# Reviewing a nanobody against a HAD family phosphatase

A helical tryptophan marks this site on the target, a HAD family phosphatase from a Phycisphaerales bacterium. The starting nanobody lays its CDR3 loop against it and also meets charged side chains nearby. All structures and outcomes here come from computation, not experiment.

Target: MSGHGEGGWGGRGEIRAVVFDLGGVVVKICRSWKEACAAAGEPFHEIAMSPEVLAARKALVRRFEVDAMGEAEFFEAVAGTTGGLYSAEQFRRIHEAWILAEYPGVAGLIDELHDAGVTTGVLSNTNACHWRQLAPHASIAGHKAKFATPAKVRHLHASHLLKLAKPERAIYDEFARLVSLSPGSLLFFDDLEENVHGARGAGWKAEQVDHTGDTAAQMRGHLRTHGVL

Starting binder: QVQLQESGGGLVQPGGSLRLSCSASGSTFDISLMGWYRQALGKQRELVANILTDGTADYIDSVKGRFTISRDNAKNMVYLQMNSLKPEDTAVYFCNARERGYSFAWGRDDYWGQGTQVTVSS

Here is the predicted structure of the unmutated complex.
């Protein structure tokens, strides 16, 4: 019998939605503070990478990722962890430079899924500052996201808006509730093993993407295996 | 900084059992995924099993039903119970710990133990 839930015979549950992570799947991001400093044209200070400073900075990122602190407050606090090596404004510039480009072919893949009658979504751990580059902001007149591909999906969700984060079970349960689909009909792509593992634990289908390669080609291969394309 | 210390390896006959332990120390608050990898002589390191903080576990097919991964978050311990051992399970077993990914942090760290030898031979 199928290991995917139902013991019936019509076979296995049909994939009704394909859900994408953003960083490492749809958009290319910096992979180190040094790379981000270079992308922003800001100096890199090795001392700002001490274990104590990094732990403090990471704790602030966790709060910002779930909207547990405001944007201005975040940049002031994170700059403060460095003892004046970076100003809040420098941190903001480095932060804004973090998202580098879109992966080729993903926008076309989203179109193909829609043409095949499959809906699409995004489920991203991110923050309010980056989100302005990734999604339209209805409260800002004339605003357009810098990267257009994420908003092509039908269900656009993020950690700072849900106040939940991958790989915690709750974010996957909430996504499924919001789209009104059973977990077994969702196929998730993420470049981080823990996020894929969390989705599977919540009853989704999920596949890991190697961010160093052609992410669209990898996802097409998985989609064929799952009978979606 | 996280340090991992494995124990429990050894020599065992086919069909036997071993229990591996991994102790994690240091700044473990951001560790979301822990697991066991193994490396047989002349081969690449491969995943065996991993486990999230909430106990959700996954296994490679060749060990499913024979190995059980578990985790004690209060003690910062992860265990691999290996039953029905076969000669092809012979390898150095490494404990691994991974930080939860960050949307824009300065990277994430993988931490590795030094490994413990498991030998299954008649």
């Amino acid at each position: 019998m199928s290991g995917h839930g139902e013991g019936g015979w019509g076979g296995r549950g049909e994939i009704r939605a394909v859900v994408f992570d953003l960083g490492g799947v749809v958009v290319k991001i910096c992979r180190s503070w040094k790379e981000a400093c270079a992308a922003a044209g800001e100096p890199f200070h090795e001392i700002a990478m001490s274990p104590e400073v990094l732990a403090a900075r990471k704790a602030l990122v966790r709060r910002f990722e779930v909207d547990a602190m405001g944007e201005a407050e975040f940049f002031e606090a994170v700059a403060g962890t460095t003892g004046g090596l970076y100003s809040a404004e420098q941190f903001r510039r480095i932060h804004e430079a973090w998202i580098l480009a879109e992966y080729p072919g993903v926008a076309g893949l989203i179109d193909e899924l829609h043409d095949a009658g499959v809906t699409t979504g995004v489920l991203s751990n991110t923050n309010a500052c980056h989100w302005r580059q990734l999604a339209p902001h209805a409260s800002i007149a004339g605003h357009k996201a810098k990267f257009a591909t994420p908003a092509k999906v039908r269900h656009l969700h993020a950690s700072h808006l849900l106040k939940l984060a991958k790989p915690e079970r709750a974010i996957y349960d909430e996504f499924a509730r919001l789209v009104s689909l059973s977990p077994g009909s969702l196929l998730f792509f993420d470049d981080l093993e823990e996020n894929v593992h969390g989705a599977r634990g919540a009853g989704w289908k999920a596949e890991q993407v190697d961010h160093t390669g052609d992410t669209a080609a990898q996802m097409r291969g998985h989609l064929r295996t799952h009978g979606v394309l | 900084q996280v340090q991992l210390q494995e124990s429990g390896g050894g020599l065992v006959q086919p069909g036997g059992s071993l229990r591996l332990s991994c102790s994690a120390s240091g700044s473990t608050f951001d560790i979301s995924l822990m697991g066991w990898y193994r490396q047989a002589l002349g081969k690449q390191r491969e995943l065996v099993a991993n486990i999230l903080t909430d106990g959700t576990a996954d296994y490679i097919d060749s060990v499913k039903g024979r190995f059980t991964i578990s985790r004690d978050n209060a003690k910062n311990m992860v265990y691999l119970q290996m039953n029905s051992l076969k000669p092809e399970d012979t390898a150095v077993y490494f404990c691994n710990a991974r930080e939860r990914g960050y949307s824009f942090a300065w990277g994430r760290d993988d931490y590795w133990g030094q490994g413990t030898q498991v030998t299954v031979s008649s």

Numbering runs sequentially along each chain, with no antibody scheme. Every change is in the binder, and each mutant is compared with the parent sequence, the best design up to that point.

## 1. Arg98→Asp and Glu99→Tyr

In CDR3, Arg98 forms a salt bridge with target Glu193, and Glu99 another with target Lys58. The mutant is predicted to associate far less readily than the parent sequence. No reliable pose emerges. Both charge pairs are removed, and the aspartate would probably face a repelling glutamate.

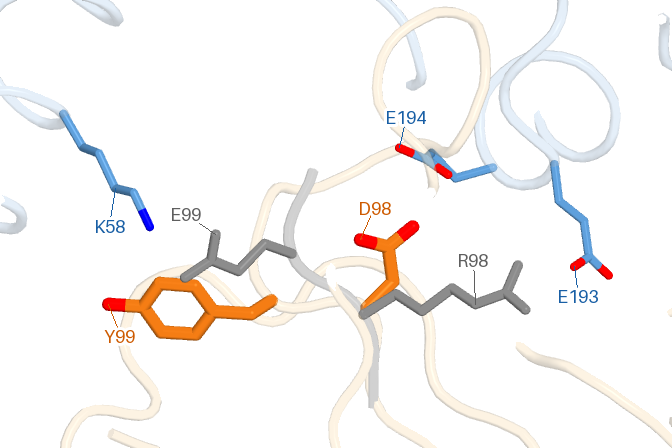
Arg98→Asp and Glu99→Tyr overlaid on the parent pose, with old side chains gray, new ones orange, and target Lys58, Glu193 and Glu194 blue. Throughout, dashed lines are the polar contacts of just the one model drawn; the text follows the consensus of the predictions, so the two can differ.

## 2. Ser32→Asp and Phe104→Tyr

Ser32 in CDR1 grazes target Pro167 and Glu194, while Phe104 in CDR3 nestles among target Val61, Phe74, His95 and Trp98. Introducing these changes sharply decreases predicted affinity. The binder cannot be placed with confidence. An acid beside Glu194 or a hydroxyl in a largely hydrophobic pocket could be responsible.

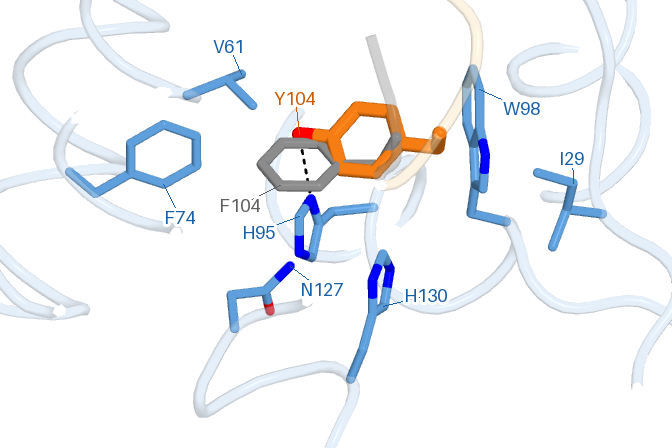
Phe104→Tyr among target Val61, Phe74, His95 and Trp98.

## 3. Asn50→Glu and Arg100→Glu

Asn50 in CDR2 hydrogen-bonds to target Glu193 and His197. Arg100 in CDR3 pairs with target Glu65 and lies against Arg62 and Pro167. With both changes, the modelled association seems to deteriorate severely. The pose is uncertain, but each new carboxylate replaces a glutamate's partner, so repulsion is plausible.

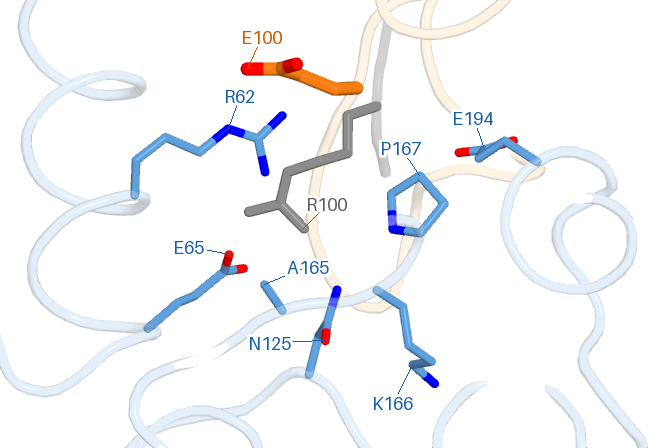
Arg100→Glu overlaid on the parent pose, near target Arg62, Glu65 and Pro167.

## 4. Ser32→Phe and Leu52→Phe

Ser32 sits lightly on target Pro167 and Glu194, and Leu52 in CDR2 packs against both and against His197. As long as these phenylalanines are included, the binder is expected to underperform the parent sequence badly. No dependable pose results, perhaps because two rings overcrowd one patch.

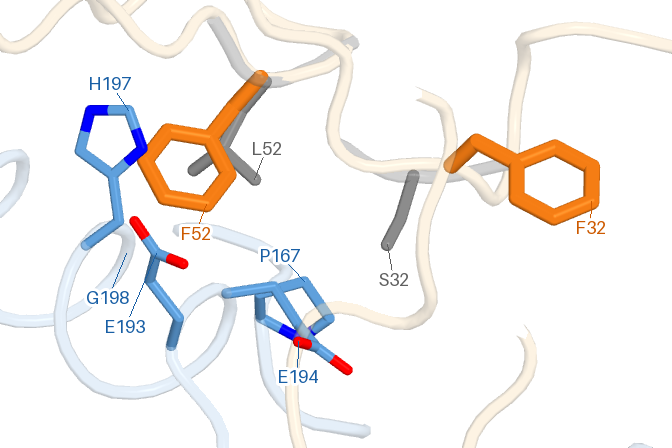
Ser32→Phe and Leu52→Phe overlaid on the parent pose, beside target Pro167, Glu194 and His197.

## 5. Ser103→Asp and Phe104→Val

Ser103 in CDR3 hydrogen-bonds to target Glu65 and Trp98, next to the pocket holding Phe104. With these changes, the binder may well bind much as before, according to the prediction, and the parent sequence stays. Asp103 keeps only the backbone bond to Trp98, Val104 reaches just target His95 and His130, and binder Asn50 releases target His197. These losses leave the level result unexplained.

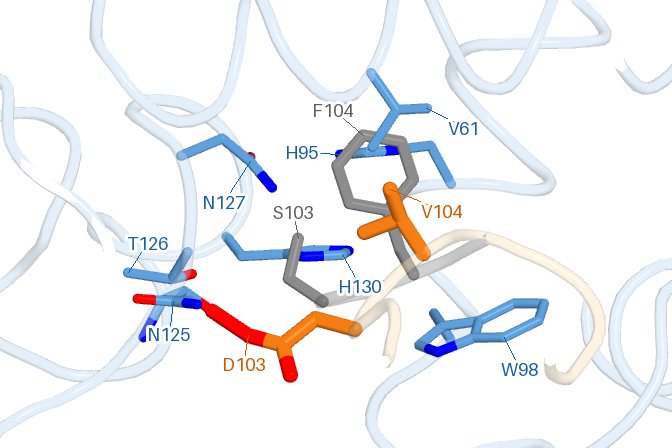
Ser103→Asp and Phe104→Val near target His95, Trp98 and His130.

## 6. Thr56→Ser and Trp106→Gly

Thr56 in CDR2 brushes target His197 and Gly201. Trp106 in CDR3 spreads across target Trp33, Met49, Leu54, Arg57 and Trp98. As far as predicted binding goes, the pair is beneficial, and the mutant becomes the parent sequence.

Ser56 only skims Gly201, and Gly106 hardly reaches target Ser32 and Trp98, so the contacts do not account for the gain. Glycine's flexibility may let the loop settle differently, though neither change is tested alone.

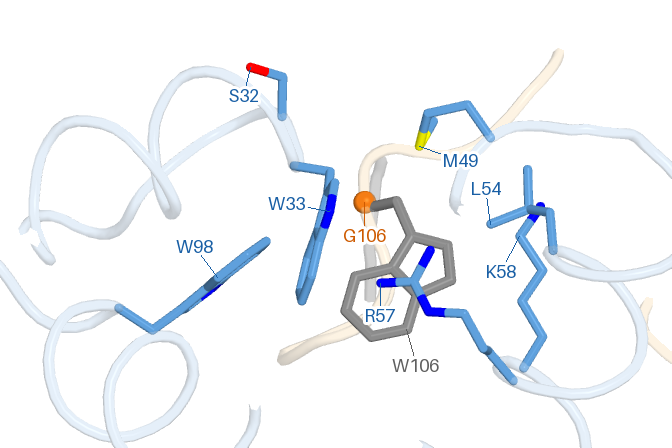
Trp106→Gly near target Trp33, Met49, Leu54, Arg57 and Trp98.

## 7. Phe29→Asp and Ser103→Gln

Phe29 in CDR1 rests on target Ala59, and Ser103 now holds target Trp98 through its backbone. The mutant is predicted to associate about as readily as the parent sequence, which is retained. Gln103 keeps that bond, adds others to target Asp191 and the Gly23 backbone, and packs against Ile29 and Leu192. Binder Tyr102 gains a bond to target Arg62, but Arg100 leaves that residue and Asp29 has no steady partner. Gains and losses may cancel.

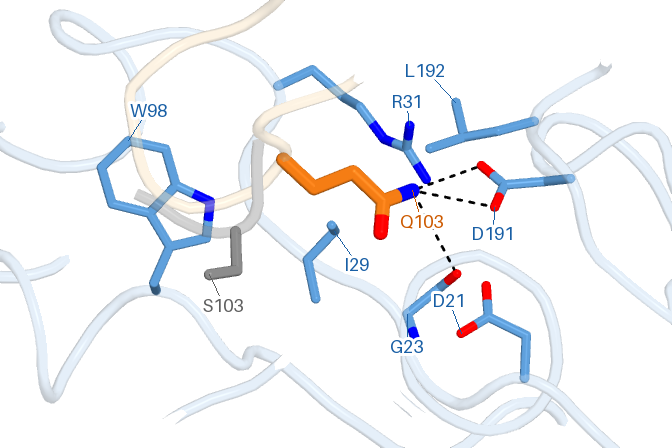
Ser103→Gln with target Gly23, Ile29, Trp98, Asp191 and Leu192.

## 8. Leu52→His and Glu99→Lys

Leu52 covers target Pro167, Glu194 and His197, and Glu99 pairs with target Lys58. Introducing these changes greatly lowers computed affinity. No trustworthy pose is found. Lysine facing lysine would likely repel, and histidine may fit the leucine's patch poorly.

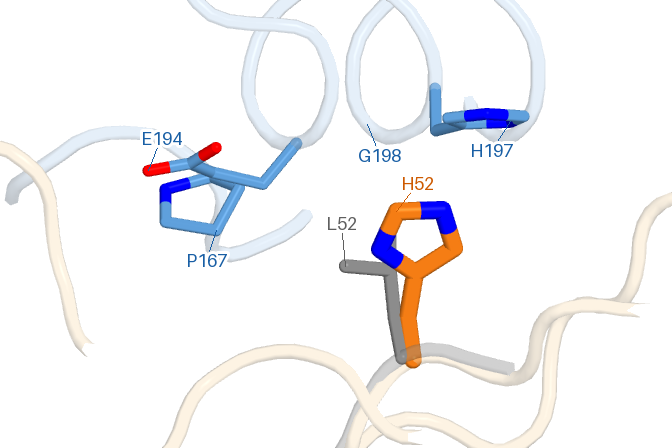
Leu52→His overlaid on the parent pose, by target Pro167, Glu194 and His197.

## 9. Asp58→Glu and Gly101→Tyr

Asp58 in CDR2 leans on target His197, and Gly101 in CDR3 makes backbone bonds to target Arg62 and Glu194. With both changes, the modelled association seems to improve, and they are carried forward.

Glu58 stays on His197 and forms a salt bridge with target Arg200, presumably thanks to its extra methylene. Tyr101 trades the backbone bonds for hydrophobic packing on target Ile29 and Leu192. Binder Phe29 and Ala105 gain contact with target Arg62 and Lys58 respectively, while Arg100 loses Arg62 and Pro167. Either change could supply the benefit.

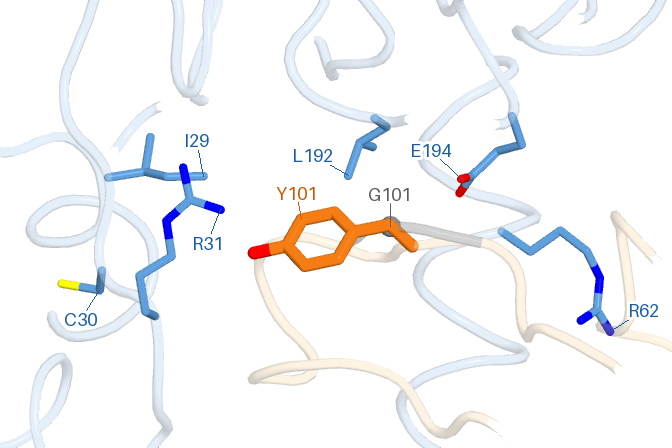
Gly101→Tyr with target Ile29, Arg62, Leu192 and Glu194.

## 10. Arg98→Lys and Ser103→Glu

Arg98 pairs with target Glu193, and Ser103 hydrogen-bonds to target Trp98. As long as both changes are included, the binder is expected to track the parent sequence closely, so neither is kept. Lys98 preserves the salt bridge, suggesting that positive charge is what counts there. Glu103 retains the backbone bond and touches target Ile29, while binder Phe29 slips off target Arg62.

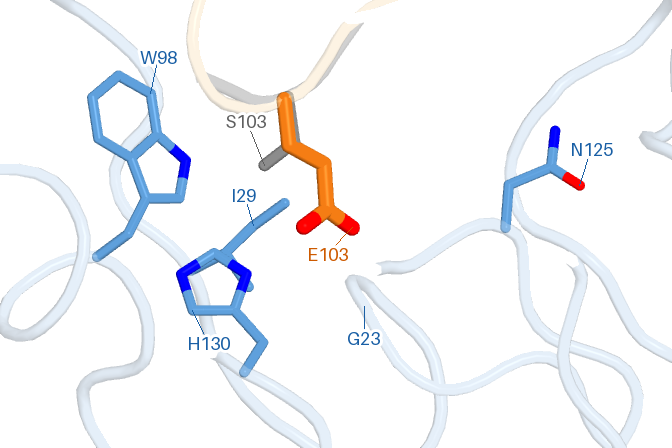
Ser103→Glu near target Ile29 and Trp98.

## 11. Leu33→Gln and Ala105→Trp

Leu33 in CDR1 packs against target Glu193 and Glu194. Ala105 in CDR3 touches target Lys58 and bonds to Arg57 through its backbone. On the prediction, this mutant may well bind far less avidly. Its placement is unresolved. Tryptophan may be too large for the alanine's position, or glutamine too polar to reproduce the leucine's packing.

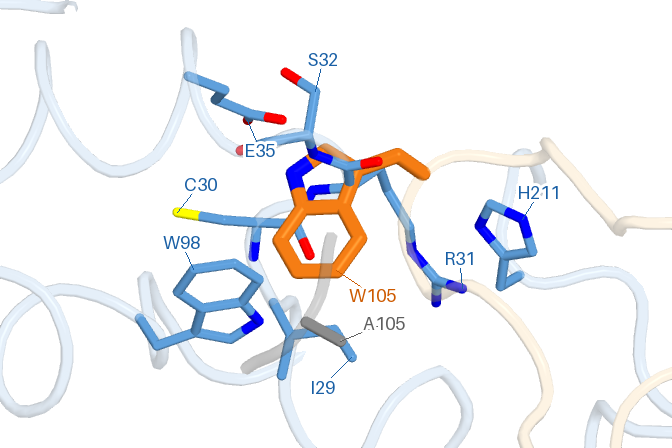
Ala105→Trp overlaid on the parent pose, near target Ile29, Arg31, Ser32 and Trp98.

## 12. Ser103→Thr and Arg108→Tyr

Ser103 bonds to target Trp98, and Arg108 in CDR3 forms a salt bridge with target Glu194. As far as computed binding goes, the pair is strongly detrimental. Thr103 loses its hold on Trp98, Tyr108 finds no lasting partner, and binder Phe104 leaves target Ile94. New contacts from binder Arg98 to Glu194 and Arg100 to target Pro167 do not compensate. Position 103 has accepted other residues, which casts suspicion on the lost arginine, although threonine's branching could also disturb the loop.

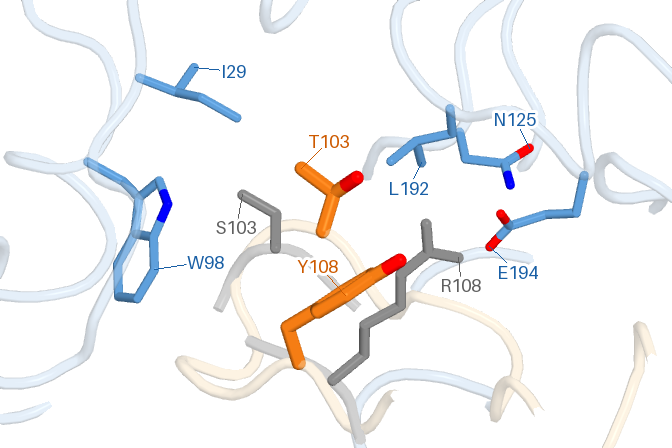
Ser103→Thr and Arg108→Tyr with target Ile29, Trp98 and Glu194.

## 13. Arg98→Phe and Asp109→Leu

Arg98 pairs with target Glu193, whereas Asp109 in CDR3 has no steady contact at this stage. The mutant is predicted to associate much less readily than the parent sequence. Phe98 merely rests on Glu193, binder Asn50 loses its bond there, and Leu109 stays unengaged. Binder Arg108 picks up Glu193 and Tyr101 bonds to target Glu194, yet the missing charge at 98 probably outweighs both.

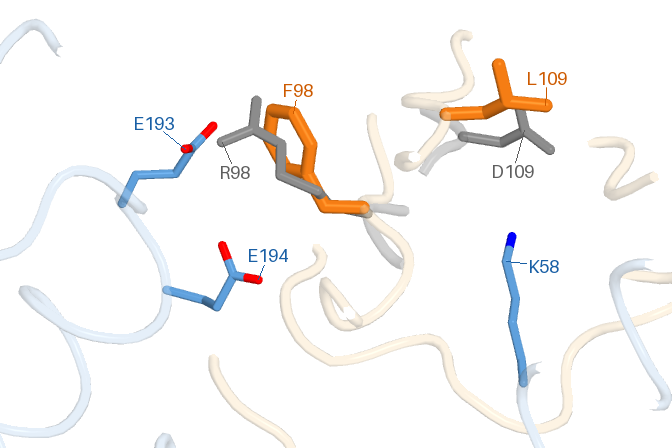
Arg98→Phe and Asp109→Leu near target Lys58, Glu193 and Glu194.

## 14. Ser32→Val and Asp109→Glu

Ser32 only just reaches target Pro167 and Glu194, and Asp109 lacks a stable partner. Introducing these changes increases predicted affinity, giving a new parent sequence. Val32 packs against both target residues, and binder Arg98 now bridges Glu194 as well as Glu193. Glu109 makes no steady contact, so a compact nonpolar side chain filling the gap at 32 is the likelier cause, though it is not isolated.

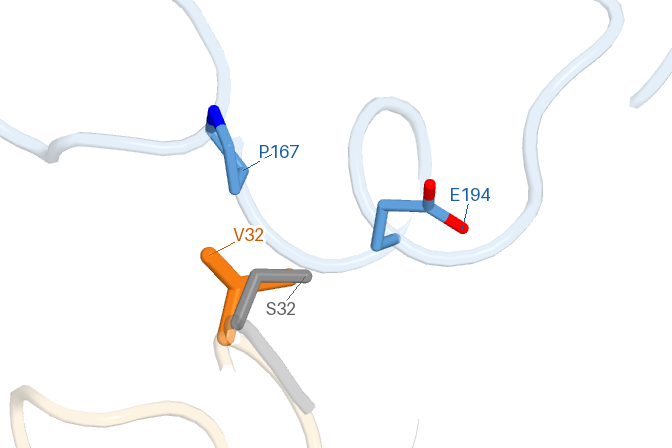
Ser32→Val against target Pro167 and Glu194.

## 15. Phe29→Asp and Val32→Asn

Phe29 lies on target Arg62, and Val32 on target Pro167 and Glu194. With both changes, the modelled association seems to deteriorate, and the parent sequence stands. Asp29 scarcely touches Arg62, Asn32 keeps only Pro167, and binder Arg98 loses its bridge to Glu194. Asp29 appeared earlier in a neutral mutant, which points toward position 32, although its surroundings have since shifted.

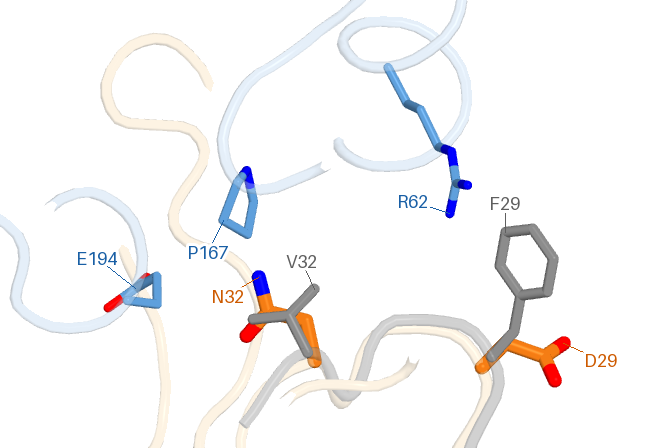
Phe29→Asp and Val32→Asn beside target Arg62, Pro167 and Glu194.

## What the target wants

The best design is mutant 14, carrying Ser32→Val, Thr56→Ser, Asp58→Glu, Gly101→Tyr, Trp106→Gly and Asp109→Glu. It is predicted to bind far better than the start, with a confidently modelled interface.

Final binder: QVQLQESGGGLVQPGGSLRLSCSASGSTFDIVLMGWYRQALGKQRELVANILTDGSAEYIDSVKGRFTISRDNAKNMVYLQMNSLKPEDTAVYFCNARERYYSFAGGREDYWGQGTQVTVSS

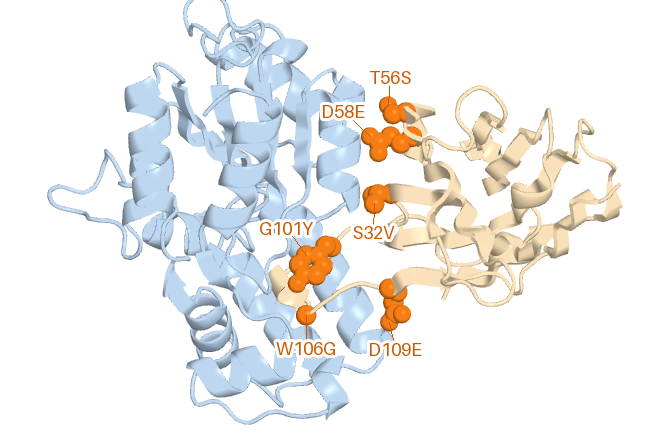
The final complex, with the target pale blue, the binder pale orange and side chains that differ from the start as orange spheres.

The predictions favor matching the target's charges. Its Glu193 and Glu194 suit a positive side chain at binder position 98, arginine at 108 and a neutral hydrogen-bond donor at 50. Binder Glu99, Asp30, Glu58 and Arg100 pair with target Lys58, Arg62, Arg200 and Glu168 respectively.

They also favor modest aliphatic side chains at binder positions 32, 33 and 52, over target Pro167, Glu194 and His197. Aromatics sit well at 101, on target Leu192, and at 102, along Lys58, Val61 and Arg62. Binder Phe104 fills the pocket around target Trp98, though a valine mutant holds level. Position 103 accepts several polar residues, and 106 needs no large side chain.

With the caveat that every change is tested in a pair, the predictions argue against reversing or removing the charges at binder positions 98, 99, 100 and 108, placing acids at 32 or 50, putting rings at 32, 52 or 105, and making 33 or 104 more polar.